An aromatic ring, the side chain of a phenylalanine on a β-strand, marks the site considered here on a serine/threonine protein kinase from Cyanobacteriota. The binder is a helical minibinder of 66 residues. All structures and binding outcomes below come from computation, and none has been measured.

The target sequence, which may be one domain of the protein, is: MKIPTRFPTLVGISLLTTALLACSASPPSTPPTPPETPASQTDPATPSGWADLLGPVSAPPEWQVEPCVNAVLLCVEADGELIGTVERFSHPISEVPMQGGLPLPEGSELDFLQAWVSDHYRVIEEDRQIADPALKFVGEAPVAISVGTLPGLRYDYTINHPNGALFDRGIGYVTTDGTMLYVFATGVISGDPSGSFSDEGLFETFLPHLNTIIQGLRL

The starting binder sequence is: KREISPERFALRLRILYAEFKEENPDGSDEGFEKFKEKAEEFFSEFSSSLRDYFDSFIELFDKLRK

The two are predicted to dock like this:
Amino acid sequence: MKIPTRFPTLVGISLLTTALLACSASPPSTPPTPPETPASQTDPATPSGWADLLGPVSAPPEWQVEPCVNAVLLCVEADGELIGTVERFSHPISEVPMQGGLPLPEGSELDFLQAWVSDHYRVIEEDRQIADPALKFVGEAPVAISVGTLPGLRYDYTINHPNGALFDRGIGYVTTDGTMLYVFATGVISGDPSGSFSDEGLFETFLPHLNTIIQGLRL
Amino acid sequence: KREISPERFALRLRILYAEFKEENPDGSDEGFEKFKEKAEEFFSEFSSSLRDYFDSFIELFDKLRK
């Protein structure tokens, strides 16, 4: 990554993108514990992308919400213009570092997700503080919400300048079926093209609809 | 080949796109072709299993730059 001269905006972009990467919980060194068939990722019971996952759409009038061309992104358009995206990530539980290659005990799913969100927030804050220690991270207590038919958590964080101006905001939904961890993430960086959304008002307008979409996933 | 999580891979692509927009505020075709070359060089260091993420973000950026 090249660091341009003269941009507070690029410091913000670097900070945000670094935090998003750290929020994605890179599981380093989880050894493959069981011999696994190559088909576990392609099992018909494991959805592969937004086209398979998306159920009923909720959106304001004249908005369109549909899978982007490929599997990773849900596209949000208002009046024919792309205004935002929702990203989908999935990970085998065995690859999540907190799990150490062990299976998830039956009934421990929400405790695991709480711990995952706490670690996720810690990573985000650390990434932001590396680039600008004056930034203020605030992570909300995660809220229980169903992700399709699965128990899940919604997490919500803000990062502000010392003067209180918003630097970025992230919203995510995390769940597990005991085998896979699923993360659906979005956010806003005001006026910055690297954000999932760049208009705070449009982002806030979408949030109640996103909750409905997440609850209706075919998961 | 080097290892990277899909989430970190997506972040690095967004960083490259932000650099492109800084250098090309009008989203020029010529600038975007150079951006895609940089992105392909970056992607070439990692597993082809990331192709779906790569293609998804390139298509997003092509829409956003206009």

In the starting model, that phenylalanine, target F89, is surrounded by P6, E7 and A10 from binder helix 1 and Y53 from helix 3. Binder R14 reaches target E87 and the S194–S196 loop, while helix 3 lies across target N70, V72 and L73. Each candidate makes one substitution in the current lead, which at first is the starting design.

Bearing the E7->H substitution, the binder is predicted to bind the target far less strongly. The glutamate rests against target F89 and hydrogen-bonds to H91, whereas the histidine variant cannot be placed reliably on the target. Histidine may lack the charge or geometry needed to pair with H91.

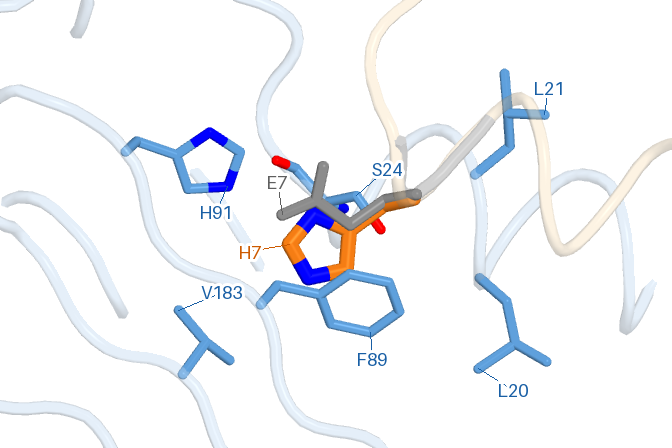
Binder E7->H near target F89 and H91, overlaid on the earlier pose, with the old side chain in gray, the new one in orange and target residues in blue. In every panel, a dashed line is a polar contact in that particular model; the text goes by what most predictions agree on, which may be fewer bonds.

D52->S in helix 3, when compared with the current lead, produces much looser predicted binding. The aspartate only grazes target V72, yet without it the model finds no dependable binding mode. That contact does not explain so large a loss, although the negative charge may matter.

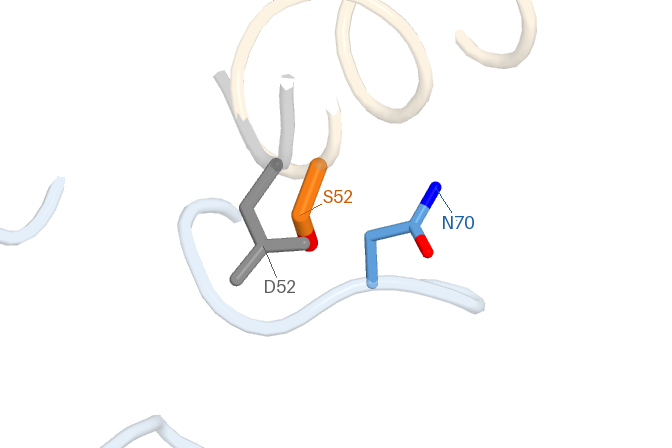
Binder D52->S near target N70, overlaid on the earlier pose.

With I15->E, computed binding is essentially unaffected. The isoleucine, on helix 1, has no lasting contact with the target, and the glutamate only brushes target L10 and S14. As the binder shifts, its L11 meets target S14 and its R14 loses a hydrogen bond to the backbone of target G195. These small changes may offset one another, and the substitution is not kept.

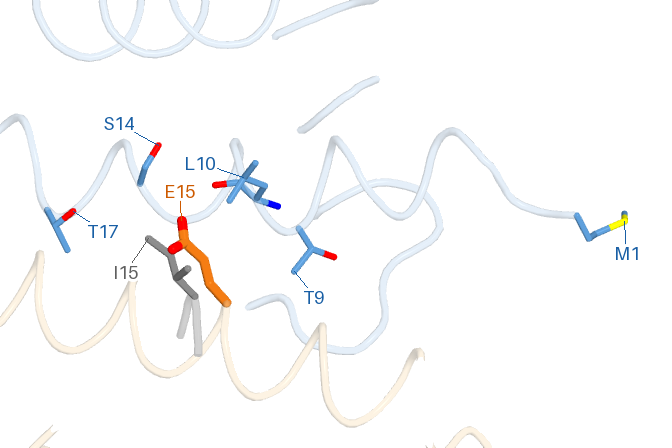
Binder I15->E with target L10, S14 and T17.

If P6->I is made in this binder, predicted binding goes down sharply. The proline sits against target F89 near the beginning of helix 1, and the isoleucine variant has no well-defined position on the target. Proline suits the first turn of a helix and stacks well on aromatic rings, roles that a β-branched side chain probably fills poorly.

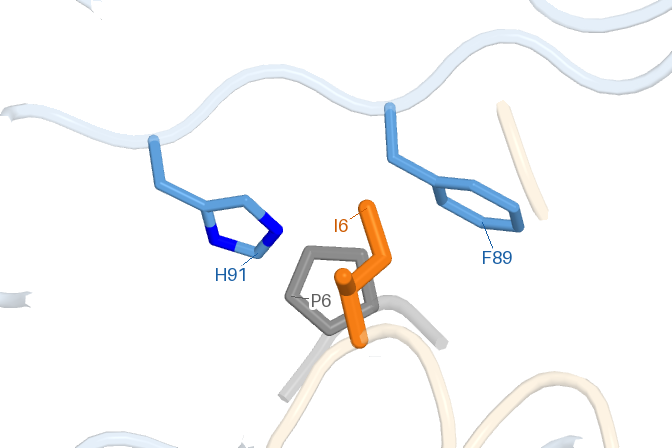
Binder P6->I beside target F89 and H91, overlaid on the earlier pose.

Carrying E7->F, the binder is expected to bind far more weakly. Phenylalanine could in principle stack on target F89, but it cannot replace the glutamate's hydrogen bond to target H91, and no reliable complex emerges. Hydrophobic bulk appears to be no substitute for that polar contact.

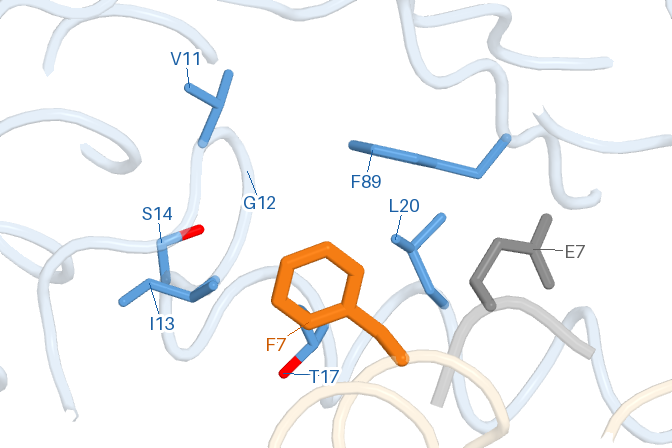
Binder E7->F with target S14, T17, L20 and F89.

R14->L, set against the current lead, produces far looser modelled binding. From helix 1, the arginine forms a salt bridge with target E87, hydrogen-bonds to T85 and the backbone of S194 and G195, and leans on S196. A leucine side chain can make none of these polar links, which probably explains why the variant's placement is uncertain.

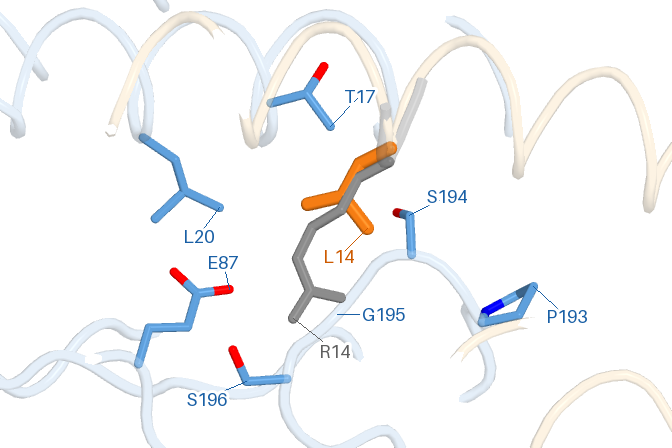
Binder R14->L near target E87, S194, G195 and S196, overlaid on the earlier pose.

In the case of R8->N, predicted binding is about the same. The arginine, on helix 1, has no consistent partner, while the asparagine hydrogen-bonds to target D127 and R128 with the binder docked differently. The new bonds bring no net advantage, and the current lead is unchanged.

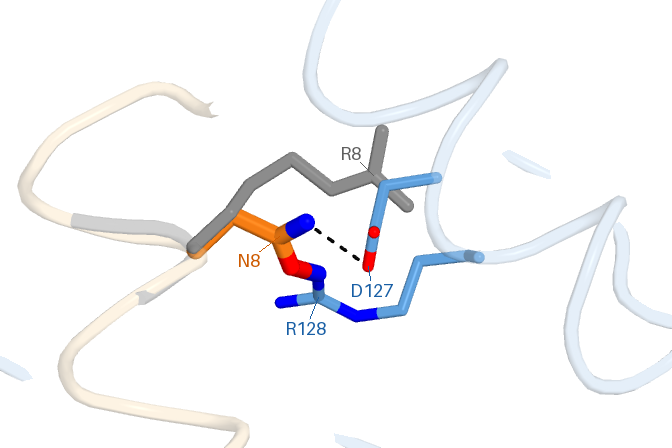
Binder R8->N with target D127 and R128, the earlier binder overlaid on the new pose.

If E22->K is introduced, computed binding goes down. This helix 1 glutamate makes no persistent contact, and the lysine variant gives no trustworthy pose, so the contacts leave the loss unexplained. Reversing the charge might disturb the binder's own electrostatic balance.

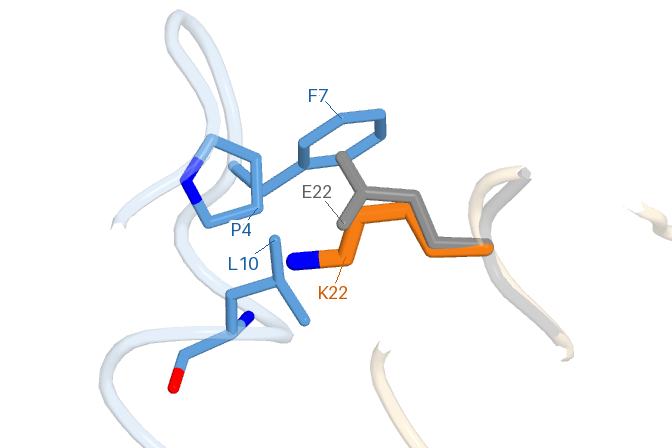
Binder E22->K with target P4, F7 and L10, overlaid on the earlier pose.

Bearing R12->W, the binder is predicted to bind much less strongly. The arginine, also on helix 1, makes only glancing contact with target M1, and the tryptophan variant does not settle into a clear binding mode. So slight a contact cannot account for the drop, which may instead reflect the lost charge or the bulk of the indole ring.

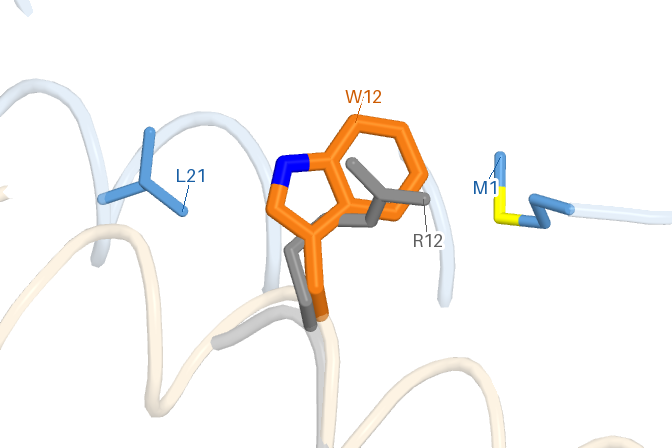
Binder R12->W with target M1 and L21, overlaid on the earlier pose.

L11->F, when compared with the current lead, produces far tighter predicted binding. Where the leucine has no stable contact, the phenylalanine reaches from helix 1 to lie against target R128, plausibly because an aromatic face pairs well with arginine. The binder also shifts: its R12 gains a salt bridge with target D127, its R14 settles against target G195, and its Y53 hydrogen-bonds to the backbone of target S90. Binder E7 loses its packing against target H91 but keeps the hydrogen bond. The benefit probably comes from this reseating as well as from the ring itself. This candidate becomes the current lead.

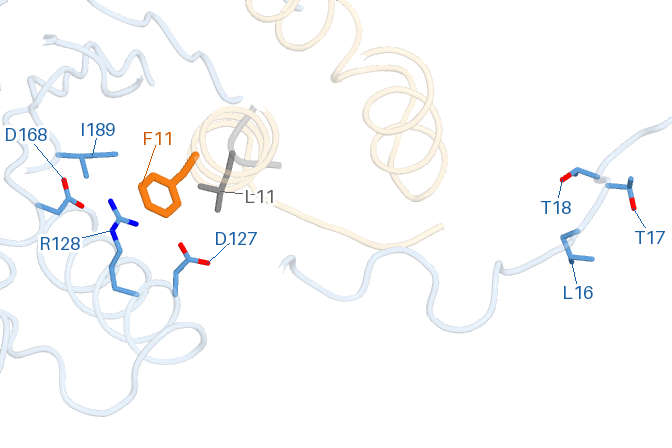
Binder L11->F with target D127, R128, D168 and I189.

With D52->E, modelled binding improves. The aspartate scarcely reaches target V72, whereas the glutamate, longer by one methylene group, packs against it and forms a salt bridge with target R88. The pose adjusts, and binder E59 recovers the hydrogen bond to target N70 seen in the starting model. Together with the serine result, this suggests that the position favors a negative charge, best carried on a longer arm. The substitution is carried forward alongside F11.

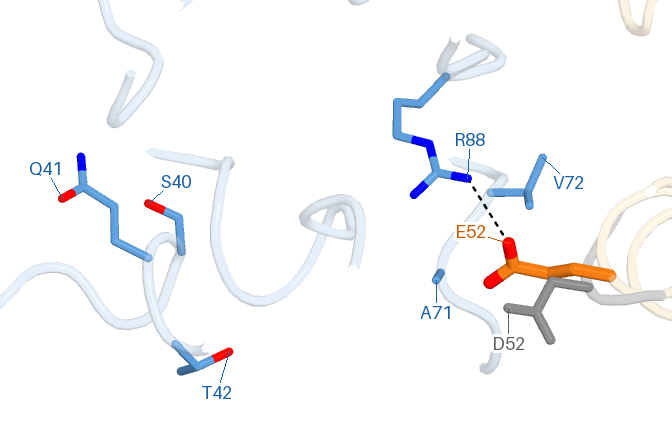
Binder D52->E with target A71, V72 and R88.

If E7->H is made in this new lead, predicted binding goes down. This time the complex remains defined, and the histidine lies against target F89 and H120 as the glutamate does. Its hydrogen bond, however, goes to target H120 instead of H91, and in the shifted pose binder F11 loses a contact that it has with target I189 in the current lead. The exchange of partners seems not to compensate, and E7 stays.

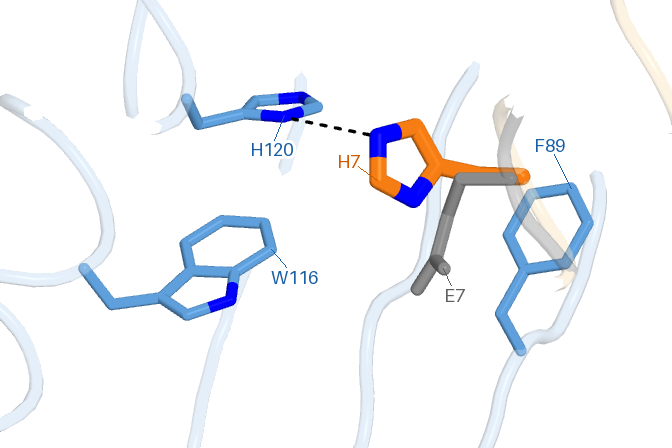
Binder E7->H with target F89, W116 and H120, the earlier binder overlaid on the new pose.

Carrying Y53->D, the binder is expected to bind far less strongly. The tyrosine spans target V72 and F89 from helix 3 and hydrogen-bonds to the backbone of S90. Aspartate hardly reaches either side chain, the hydrogen bond disappears and the binder moves. A short, charged group is probably a poor cover for this nonpolar patch.

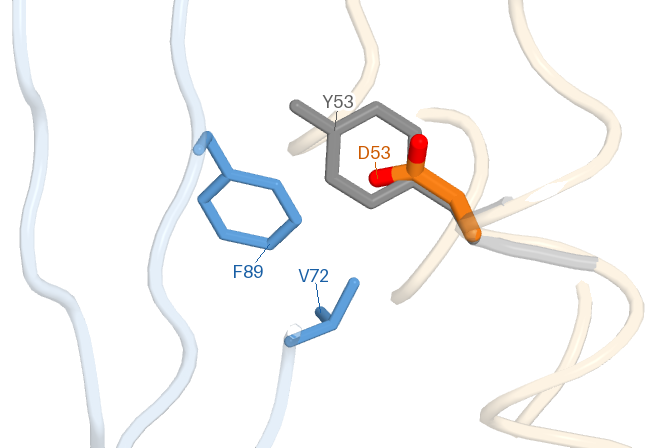
Binder Y53->D with target V72 and F89, the earlier binder overlaid on the new pose.

F57->K, relative to the current lead, produces much looser computed binding. The helix 3 phenylalanine rests on target L73 and E87, and lysine trades that packing for a salt bridge with E87. In the altered pose, binder Y53 hydrogen-bonds to target E87, and binder R14 touches target I189 but also nears the like charge of target R128. Meanwhile, binder E7 loses its hydrogen bond to target H91, and binder A10 and F11 come away from target F89 and I189, respectively. The new salt bridge appears to be worth much less than the contacts it displaces.

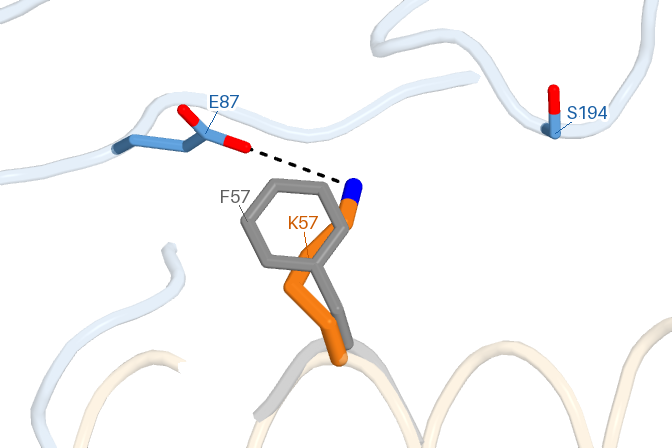
Binder F57->K with target E87 and S194, the earlier binder overlaid on the new pose.

In the case of E7->N, predicted binding suffers severely. The glutamate contacts target F89, H120 and H91, while the asparagine variant cannot be docked with any certainty. Asparagine can form hydrogen bonds but is shorter and neutral. Read with the histidine and phenylalanine results, this suggests a need for glutamate's combination of reach and charge.

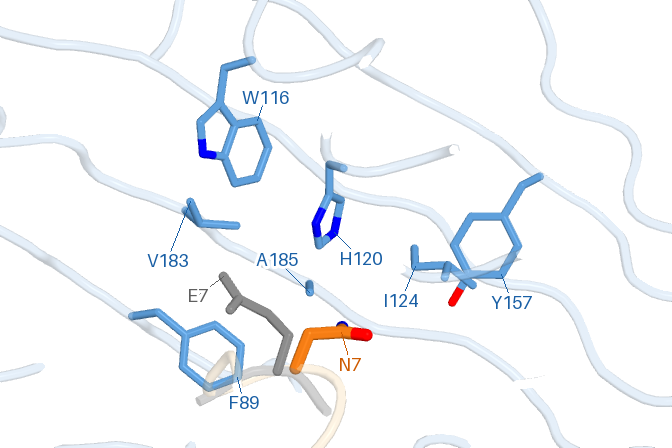
Binder E7->N with target F89, W116, H120 and I124.

If R8->N is made in the current lead, modelled binding goes up. In this background the arginine lies against V123 and D127 on a target helix and forms a salt bridge with D127. Asparagine gives up the salt bridge, stays against D127 and hydrogen-bonds to the backbone of V123. The same substitution is neutral in the starting design, so its value seems to depend on the pose reached with F11 and E52, where a compact amide may fit the target helix better. This candidate becomes the current lead.

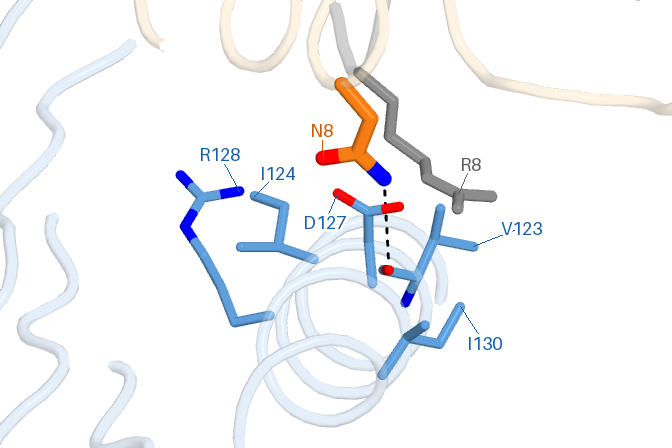
Binder R8->N with target V123, I124, D127 and R128.

Bearing F11->Y, the binder is predicted to bind with about unchanged strength. The phenylalanine touches target R128, D168 and I189, and the tyrosine keeps the contacts with R128 and I189. The shared aromatic ring appears to be what counts, with no evident benefit from the hydroxyl group. F11 is retained.

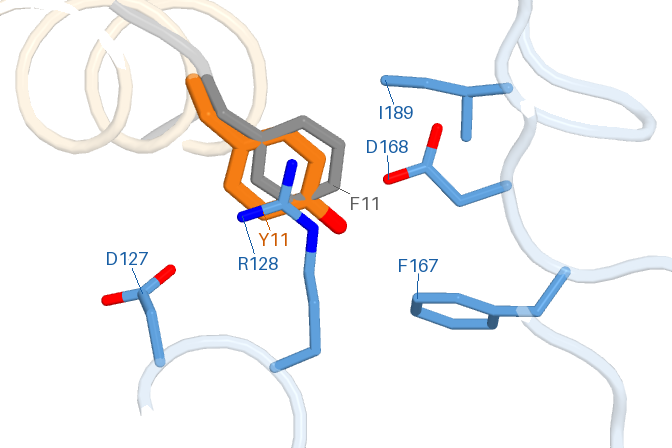
Binder F11->Y with target R128, D168 and I189.

R14->T, when compared with the current lead, produces far looser predicted binding. The arginine ties target T85 and E87 to the S194–S196 loop, and without it the model offers no reliable arrangement of the two proteins. Threonine is polar but, like leucine, has neither the length nor the positive charge that this network seems to require.

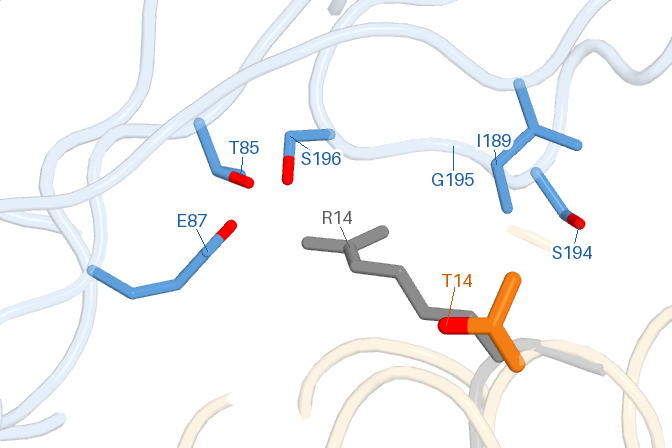
Binder R14->T near target T85, E87 and S194–S196, overlaid on the earlier pose.

The best design of the series combines L11->F, D52->E and R8->N. It is predicted to bind far more strongly than the starting design, with a well-defined modelled interface.

Its sequence is: KREISPENFAFRLRILYAEFKEENPDGSDEGFEKFKEKAEEFFSEFSSSLREYFDSFIELFDKLRK

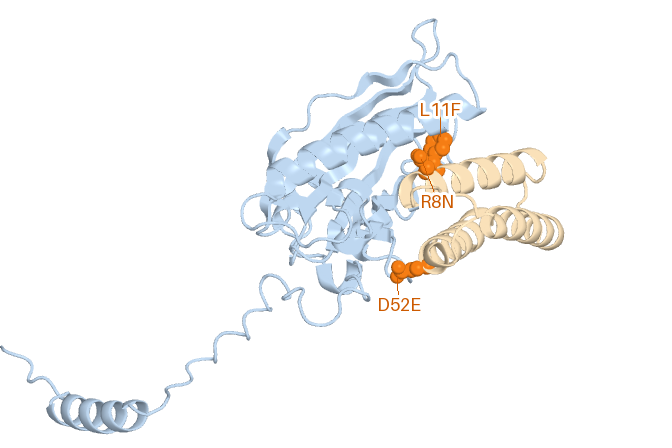
The whole final complex, with the target in pale blue, the binder in pale orange and the side chains that differ from the start as orange spheres.

Against this target, the predictions favor a binder that surrounds target F89 with two helices and secures them with polar side chains of the proper reach. On binder helix 1, they favor proline at position 6 against target F89, glutamate at 7 for target H91, and arginine at 14 for target T85, E87 and the S194–S196 loop. Position 11 does best with an aromatic ring, phenylalanine or tyrosine, against target R128 and I189. In the resulting pose, asparagine at 8 and arginine at 12 suit the target helix around V123 and D127. On binder helix 3, the preferred residues are glutamate at 52 for target R88, tyrosine at 53 across target V72 and F89, and phenylalanine at 57 on target L73 and E87.

The predictions disfavor replacing binder E7 or R14 with neutral side chains, even polar ones, removing the charge at position 52, and exchanging the rings at 53 or 57 for charged groups, even when a salt bridge results. They also argue against isoleucine at 6, tryptophan at 12 and lysine at 22, the last two a reminder that a position with little modelled contact is not necessarily free to change.